The starting design was a nanobody set against a bacterial MoaD/ThiS family protein, meeting it with all three CDRs and part of the framework. All structures and binding effects here came from a prediction model, so they are informed guesses rather than measurements.

Target sequence: MKVIVESNLHISTLFEPPMEVELEGDGSLQSLLARLNERCRSIRFLEGGSVGDDVHEIVVNGQDLFSMPQGLDTPLREGDRVKVEVYMDPLGGG

Starting nanobody, numbered sequentially like the target: QVQLQESGGGLVQPGGSLRLSCAASGTGASLKFMGWYRQAPGKERELVASIYGGGGTKYAESVEGRFTISRDNVKNTLYLQMNSLKPEDTAMYYCRDLSYNSWGQGTQVTVSS

The two are predicted to dock like this:
Amino acid sequence: MKVIVESNLHISTLFEPPMEVELEGDGSLQSLLARLNERCRSIRFLEGGSVGDDVHEIVVNGQDLFSMPQGLDTPLREGDRVKVEVYMDPLGGG
Amino acid sequence: QVQLQESGGGLVQPGGSLRLSCAASGTGASLKFMGWYRQAPGKERELVASIYGGGGTKYAESVEGRFTISRDNVKNTLYLQMNSLKPEDTAMYYCRDLSYNSWGQGTQVTVSS
Repeated sequence: MKVIVESNLHISTLFEPPMEVELEGDGSLQSLLARLNERCRSIRFLEGGSVGDDVHEIVVNGQDLFSMPQGLDTPLREGDRVKVEVYMDPLGGG
Repeated sequence: QVQLQESGGGLVQPGGSLRLSCAASGTGASLKFMGWYRQAPGKERELVASIYGGGGTKYAESVEGRFTISRDNVKNTLYLQMNSLKPEDTAMYYCRDLSYNSWGQGTQVTVSS
């Protein structure tokens, strides 16, 4: 199935929202976050089975994740719109 | 599995304050993805405050400016500081670990004169 991902993150050629993301298996929100990790390795969308530290907000079809009874196990459906906002810090000096 | 236990509820006068605690135990308790919810008699359970792993917080409009969510990762405890309490804040308050979809049993807050 395919879902539409929205975000404040934009990386040319790697992560260009709004974008379609194909899900296989159980089609859960957790599986979507895992696929986003594969697409963009510099952002931790999923970490240790939980929402990663770089994520500031997740909204599914206008509903905040915290309002969803199944949490990360929430099943997604064809055409669902998932907004994943990330914490955008300046790059660390080195 | 994470187990959650709320405490700190009670009877308080309008304008008063309470601090709720949610003690987390069990394997994997991290408090990174936590929320406080409440349910008044005859109403749906509603989200009151949430906190993400990076420290970002969000609040229901009805409590913004009055309530503060925080966590202490050393004590594995989530807090809800509730100031300027109103009768409409009367409810059973629950904490939730969203990563494991675990709920506490709740603590009652009653605001009345």

The nanobody's Y37, L47, S50, Y52 and L98 gathered around the target's helical F66, while its R96 hydrogen-bonded to the nearby target backbone. Its K32 formed a salt bridge with target D53, and its K58 with target E57 and D64. Every edit below was to the nanobody, and each mutant was made from and compared with the working design, the best up to that point.

The first mutant was S50D+Y52R+L98N. All three original residues touched target F66; Y52 also lay along the target's V55 to I58, and L98 against its L65. Predicted binding was weaker. R52 gained a salt bridge with target D64, but the framework's Y37 and L47 no longer packed against F66. More polar surroundings probably suited that ring poorly.

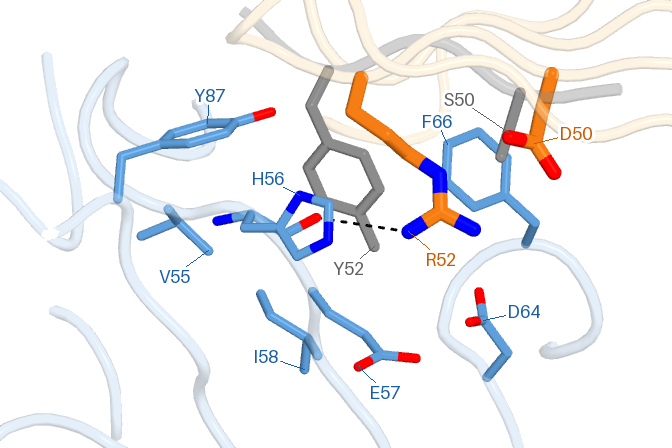
Y52R and S50D near target H56, D64 and F66, with old side chains gray, new ones orange and target residues blue. The close-ups each come from a single predicted structure, whose polar contacts are dashed; the description keeps to bonds found in a majority of the models.

L98Y, in CDR3, replaced the leucine resting on target L65 and F66. Predicted binding fell sharply, and the model could not place the mutant reliably. The space there may have been too tight for an aromatic ring.

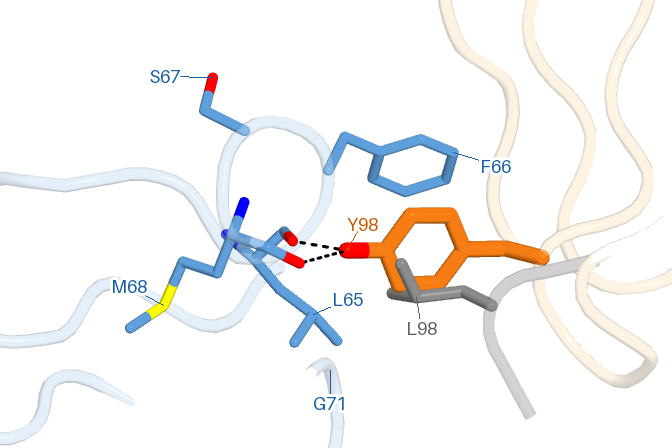
L98Y beside target L65, F66 and M68.

In S50A+G54N+N101R, the serine had touched target F66, the glycine had grazed D53, and the asparagine had hydrogen-bonded to the backbone of P69. The result was weaker predicted binding. N54 reached target D53 and Y87, and R101 paired with target D73, but the P69 bond from position 101 disappeared, as did R96's bond to the F66 backbone. These losses may have outweighed the gains.

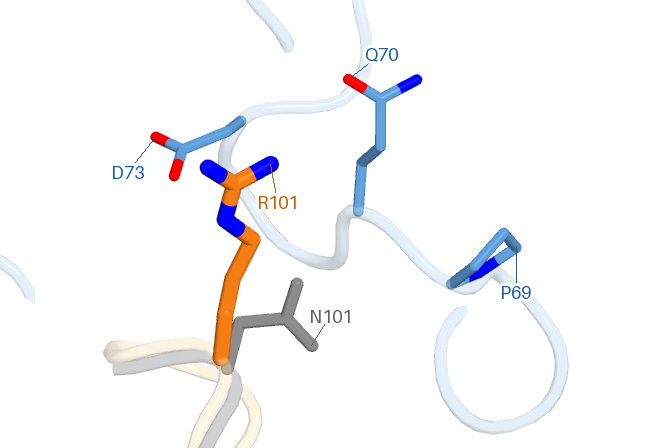
N101R with target P69, Q70 and D73.

F33P+S50K changed a CDR1 phenylalanine lying on target V51 and the CDR2 serine beside target F66. Predicted binding was stronger, and this became the working design. P33 touched both V51 and F66, while K50 lay against F66 and formed a salt bridge with target D64. Lysine plausibly offered a greasy stem to the ring and a charged tip to the acid, though neither edit was tried alone.

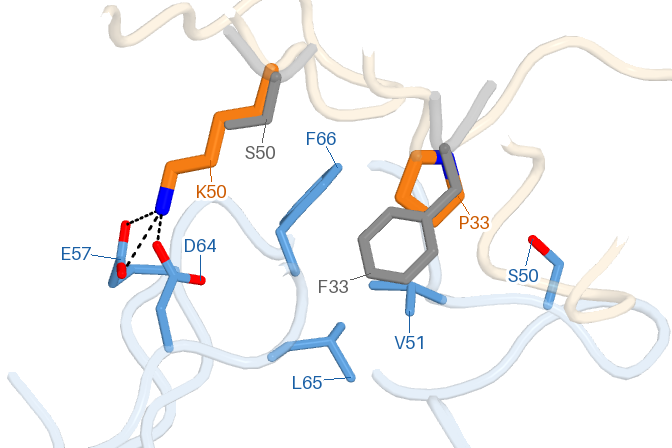
F33P and S50K near target V51, D64 and F66.

N101K exchanged the CDR3 asparagine bonded to the backbone of target P69. The mutant was predicted to bind far more weakly and had no dependable pose. A short amide may have fitted that backbone better than a long, flexible cation.

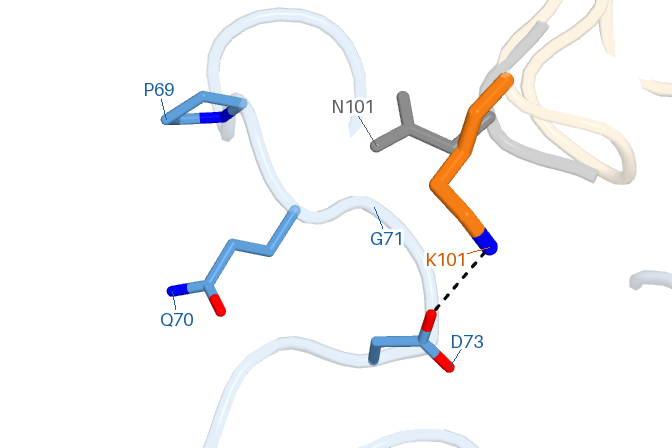
N101K near target P69, Q70 and D73.

Y52M+N101Q altered the same asparagine along with the tyrosine that covered target V51, V55, H56, E57 and F66 and bonded to the I58 backbone. Much weaker binding was predicted. M52 kept only H56 and F66, and Q101 merely brushed the target from Q70 to D73. Losing the broad ring and both hydrogen bonds was the likely cost.

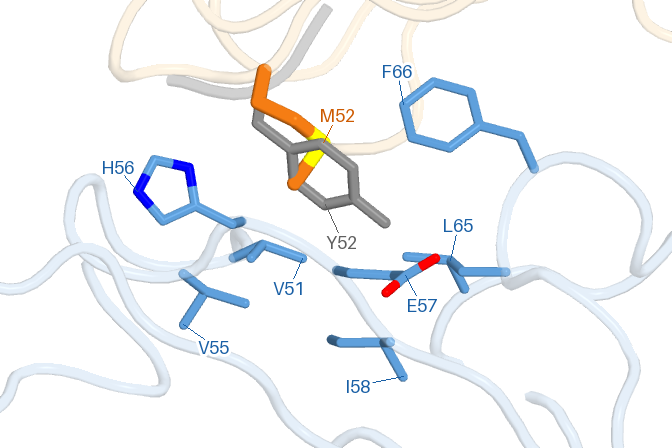
Y52M against target V55, H56, E57 and F66.

M34R replaced a CDR1 methionine at the edge of target F66. Predicted binding became far weaker. R34 did touch F66, pair with target D53 and bond to the target's V51 backbone, but P33 lost V51 and F66, and Y52 lost V51. The arginine seemed to gain its contacts by displacing better ones.

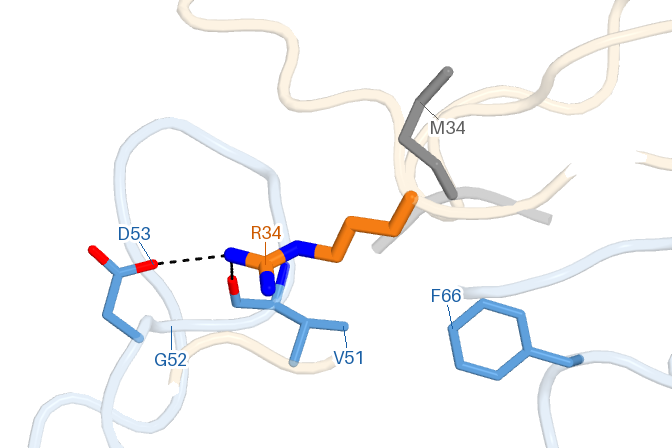
M34R among target V51, D53 and F66.

G56F+L98K changed a CDR2 glycine whose backbone bonded to target Y87, and the leucine on target L65 and F66. Predicted binding weakened. F56 lay on target H56 instead. K98 kept the leucine's partners and bonded to the target's M68 backbone, while R96 lost its bonds to F66 and M68, suggesting that the two cations competed.

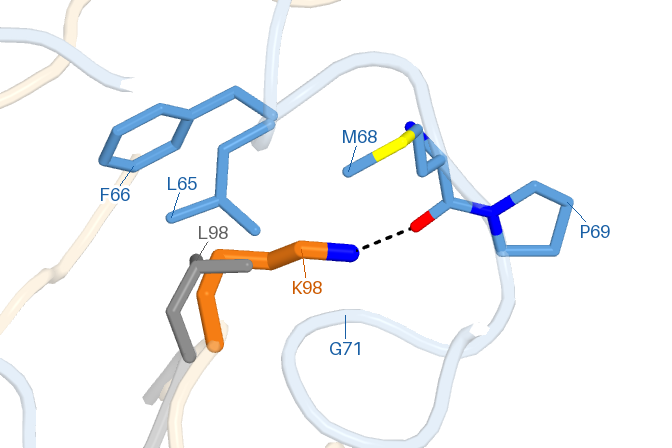
L98K beside target L65, F66 and M68.

G54R+L98I+S99K involved the glycine skirting target D53 and Y87, the leucine on L65 and F66, and a serine hydrogen-bonded to target S50. The model predicted stronger binding, and all three edits entered the working design. R54 lay against D53 and Y87, bonded to the D53 backbone and formed a salt bridge with target D54. I98 preserved the hydrophobic contacts, and K99 stayed on S50 while reaching the target's G48 backbone. A cation at the acidic loop was a plausible benefit, but the edits' shares were not separated.

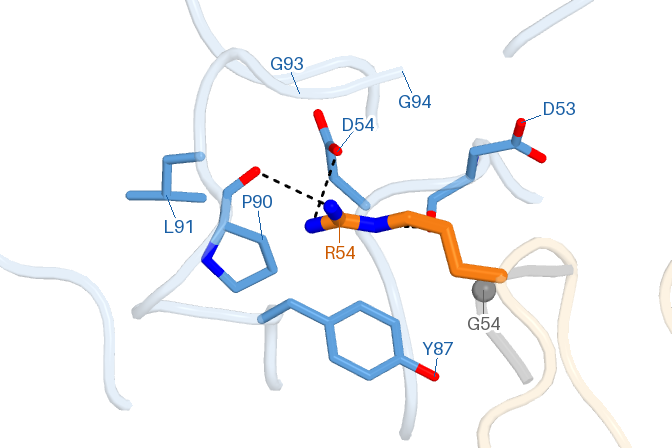
G54R with target D53, D54 and Y87.

G53R+R54M+R96I replaced a glycine just within reach of target D53, the arginine paired with target D54, and the arginine bonded to the target backbone at F66, M68 and P69. Predicted binding was far weaker, with no trustworthy pose. Neither methionine nor isoleucine could supply the polar side-chain bonds of the arginines they replaced.

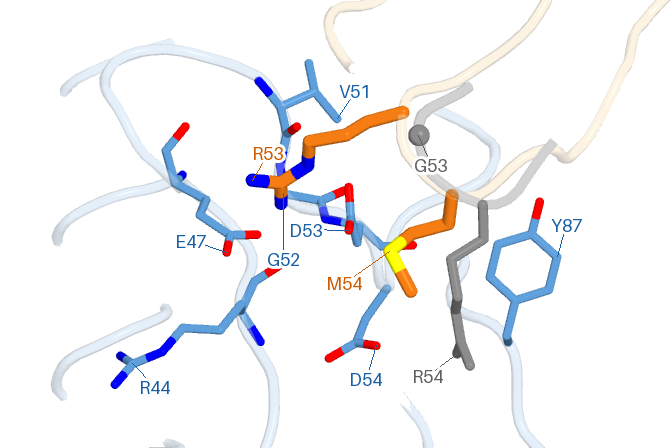
R54M and G53R, overlaid on the earlier design's pose, near target D53, D54 and Y87.

Y52N+G53R changed the tyrosine spanning target V51, H56, E57 and F66, and its neighboring glycine near target D53. Here predicted binding dropped steeply, and the placement was uncertain. Asparagine may have covered too little surface, or arginine may have crowded the CDR2 turn.

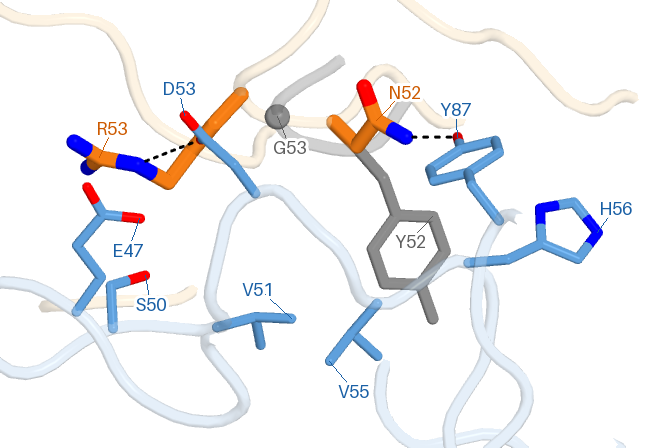
Y52N and G53R near target V51, D53 and H56.

Y52E+G53Y+R96H altered those two CDR2 positions, by the target's strand and acidic loop, plus the arginine holding the backbone around target F66. Predicted binding was much weaker, and no convincing complex emerged. Glutamate may have been repelled by target E57 and D64, and histidine probably lacked arginine's reach.

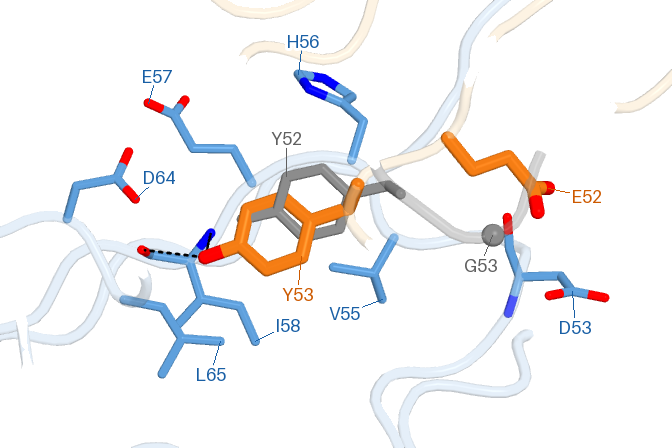
Y52E and G53Y near target D53, E57 and D64.

Y52R+G56A exchanged the tyrosine on the target's H56 to I58 strand and the glycine bonded to target Y87. Weaker predicted binding followed. R52 held target H56 and F66 and paired with E57, but gave up V51 and the I58 bond. A56 touched Y87 without the backbone bond. The added salt bridge apparently did not repay these losses.

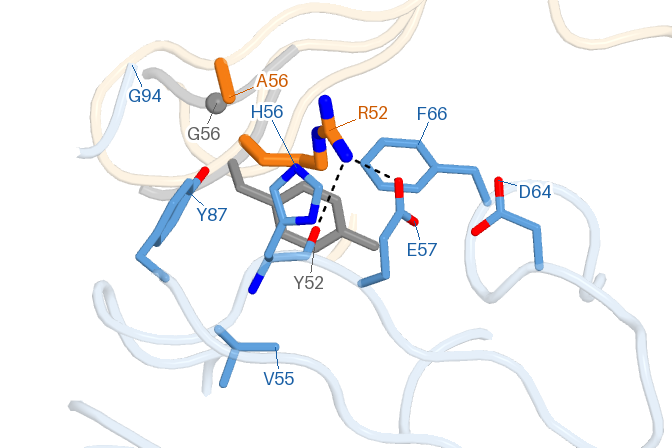
Y52R and G56A with target H56, E57, F66 and Y87.

P33D+R96S+I98M changed three residues touching target F66: the proline also met V51, the arginine M68 and P69, and the isoleucine L65. The mutant's predicted binding was far weaker and its pose unresolved. An acid on a hydrophobic patch and the loss of arginine's hydrogen bonds were both plausible causes.

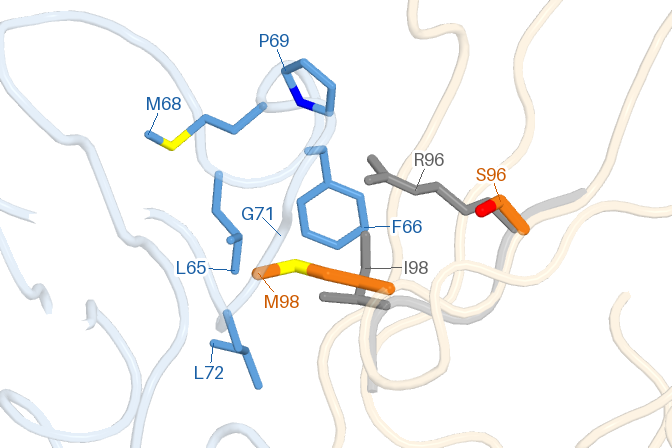
I98M and R96S, overlaid on the earlier design's pose, near target L65, F66, M68 and P69.

K32R replaced the CDR1 lysine that paired with target D53 and bonded through its backbone to target S50. Predicted binding came out weaker. Although still positive, R32 made neither interaction and only skimmed S50, perhaps because the larger head group shifted the loop.

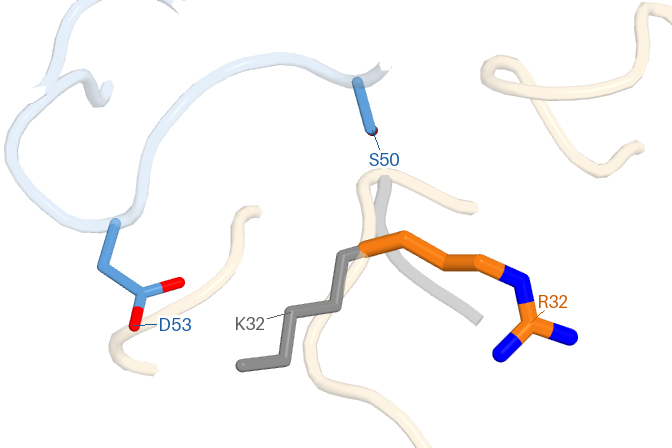
K32R near target S50 and D53.

K50R+G56T+K58I altered the lysine lying on target F66 and paired with E57 and D64, the glycine bonded to target Y87, and a lysine by then only loosely touching E57. Predicted binding weakened greatly, leaving no reliable pose. Arginine may have been too bulky beside F66, or threonine may have strained the turn; the edits could not be told apart.

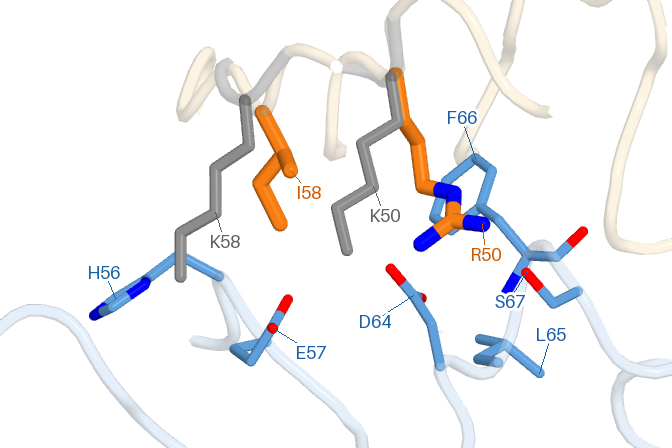
K50R and K58I, overlaid on the earlier design's pose, near target E57, D64 and F66.

K32Y changed the lysine that bridged to target D53 and bonded to target S50. This gave stronger predicted binding and a new working design. Y32 retained the backbone bond to S50, and I98 gained target L72, while the salt bridge and R54's bond to the D53 backbone were lost. The contacts did not clearly explain the gain, but a charge at position 32 was evidently dispensable.

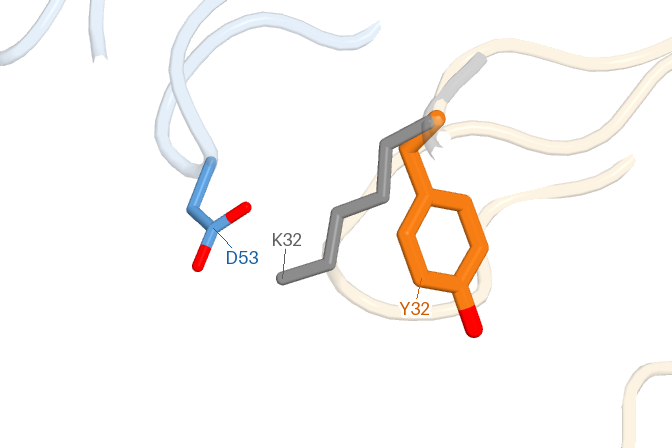
K32Y beside target D53.

Y52F+R96P replaced the tyrosine on target V51, H56, E57 and F66, and the arginine bonded to the target backbone. Far weaker binding was predicted, without a credible pose. Phenylalanine kept the ring, so the likelier cause was proline, which cannot donate hydrogen bonds and may have distorted the base of CDR3.

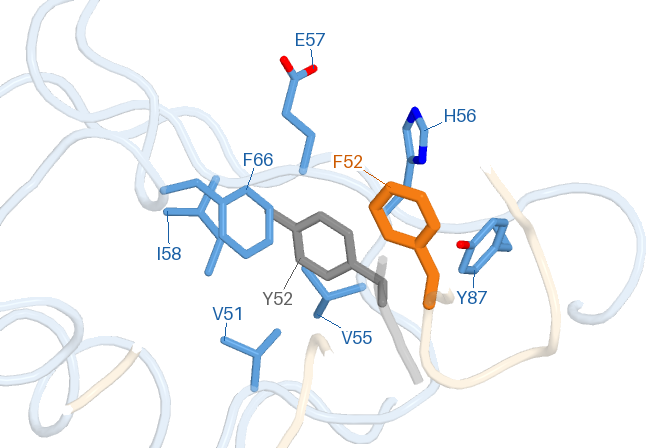
Y52F against target V51, H56, E57 and F66.

M34D+G35A+I98Y changed two residues on the fringe of target F66 and the isoleucine against target L65, F66 and L72. Predicted binding was much weaker, and the model found no firm placement. Tyrosine at 98 had already done this alone, though an aspartate at the usually buried position 34 may have contributed.

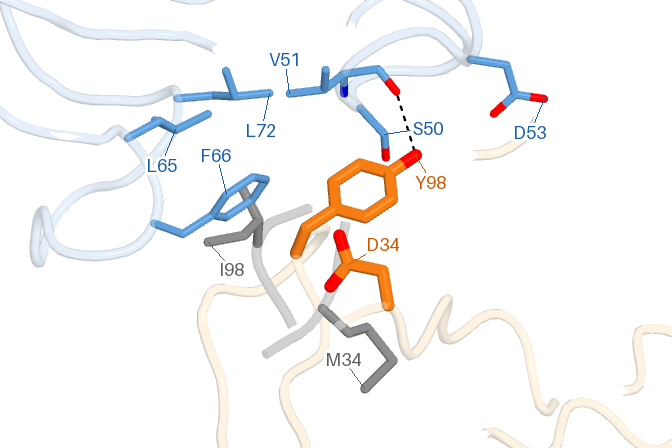
I98Y and M34D near target D53, L65, F66 and L72.

The best design overall carried K32Y+F33P+S50K+G54R+L98I+S99K. Its predicted binding was far stronger than the starting design's, with moderate confidence in the modelled interface.

Final nanobody: QVQLQESGGGLVQPGGSLRLSCAASGTGASLYPMGWYRQAPGKERELVAKIYGRGGTKYAESVEGRFTISRDNVKNTLYLQMNSLKPEDTAMYYCRDIKYNSWGQGTQVTVSS

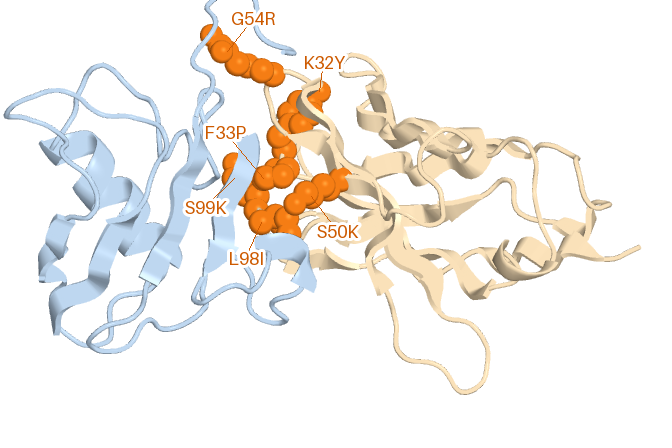
The final complex, with the target pale blue, the nanobody pale orange and side chains differing from the start as orange spheres.

The predictions favored a binder that enclosed target F66, using P33, Y37, L47, the stem of K50, the broad ring of Y52 and an aliphatic residue such as isoleucine at 98. Around that center, they favored positive side chains facing the target's acids: K50 and K58 at E57 and D64, and R54 at D54. Hydrogen bonds completed the interface, from R96 and the short amide of N101 to the target backbone around F66 to P69, from K99 to the target's G48 backbone, and from the backbones of Y32 and G56 to target S50 and Y87.

The predictions disfavored tyrosine at 98, arginine at 32 or 34, and lysine at 101, each tested alone. Every mutant that replaced Y52, G53, G56 or R96 also had weaker predicted binding, though always alongside other edits. Extra salt bridges were generally not favored when they came at the expense of packing on target F66 or of hydrogen bonds to the target backbone.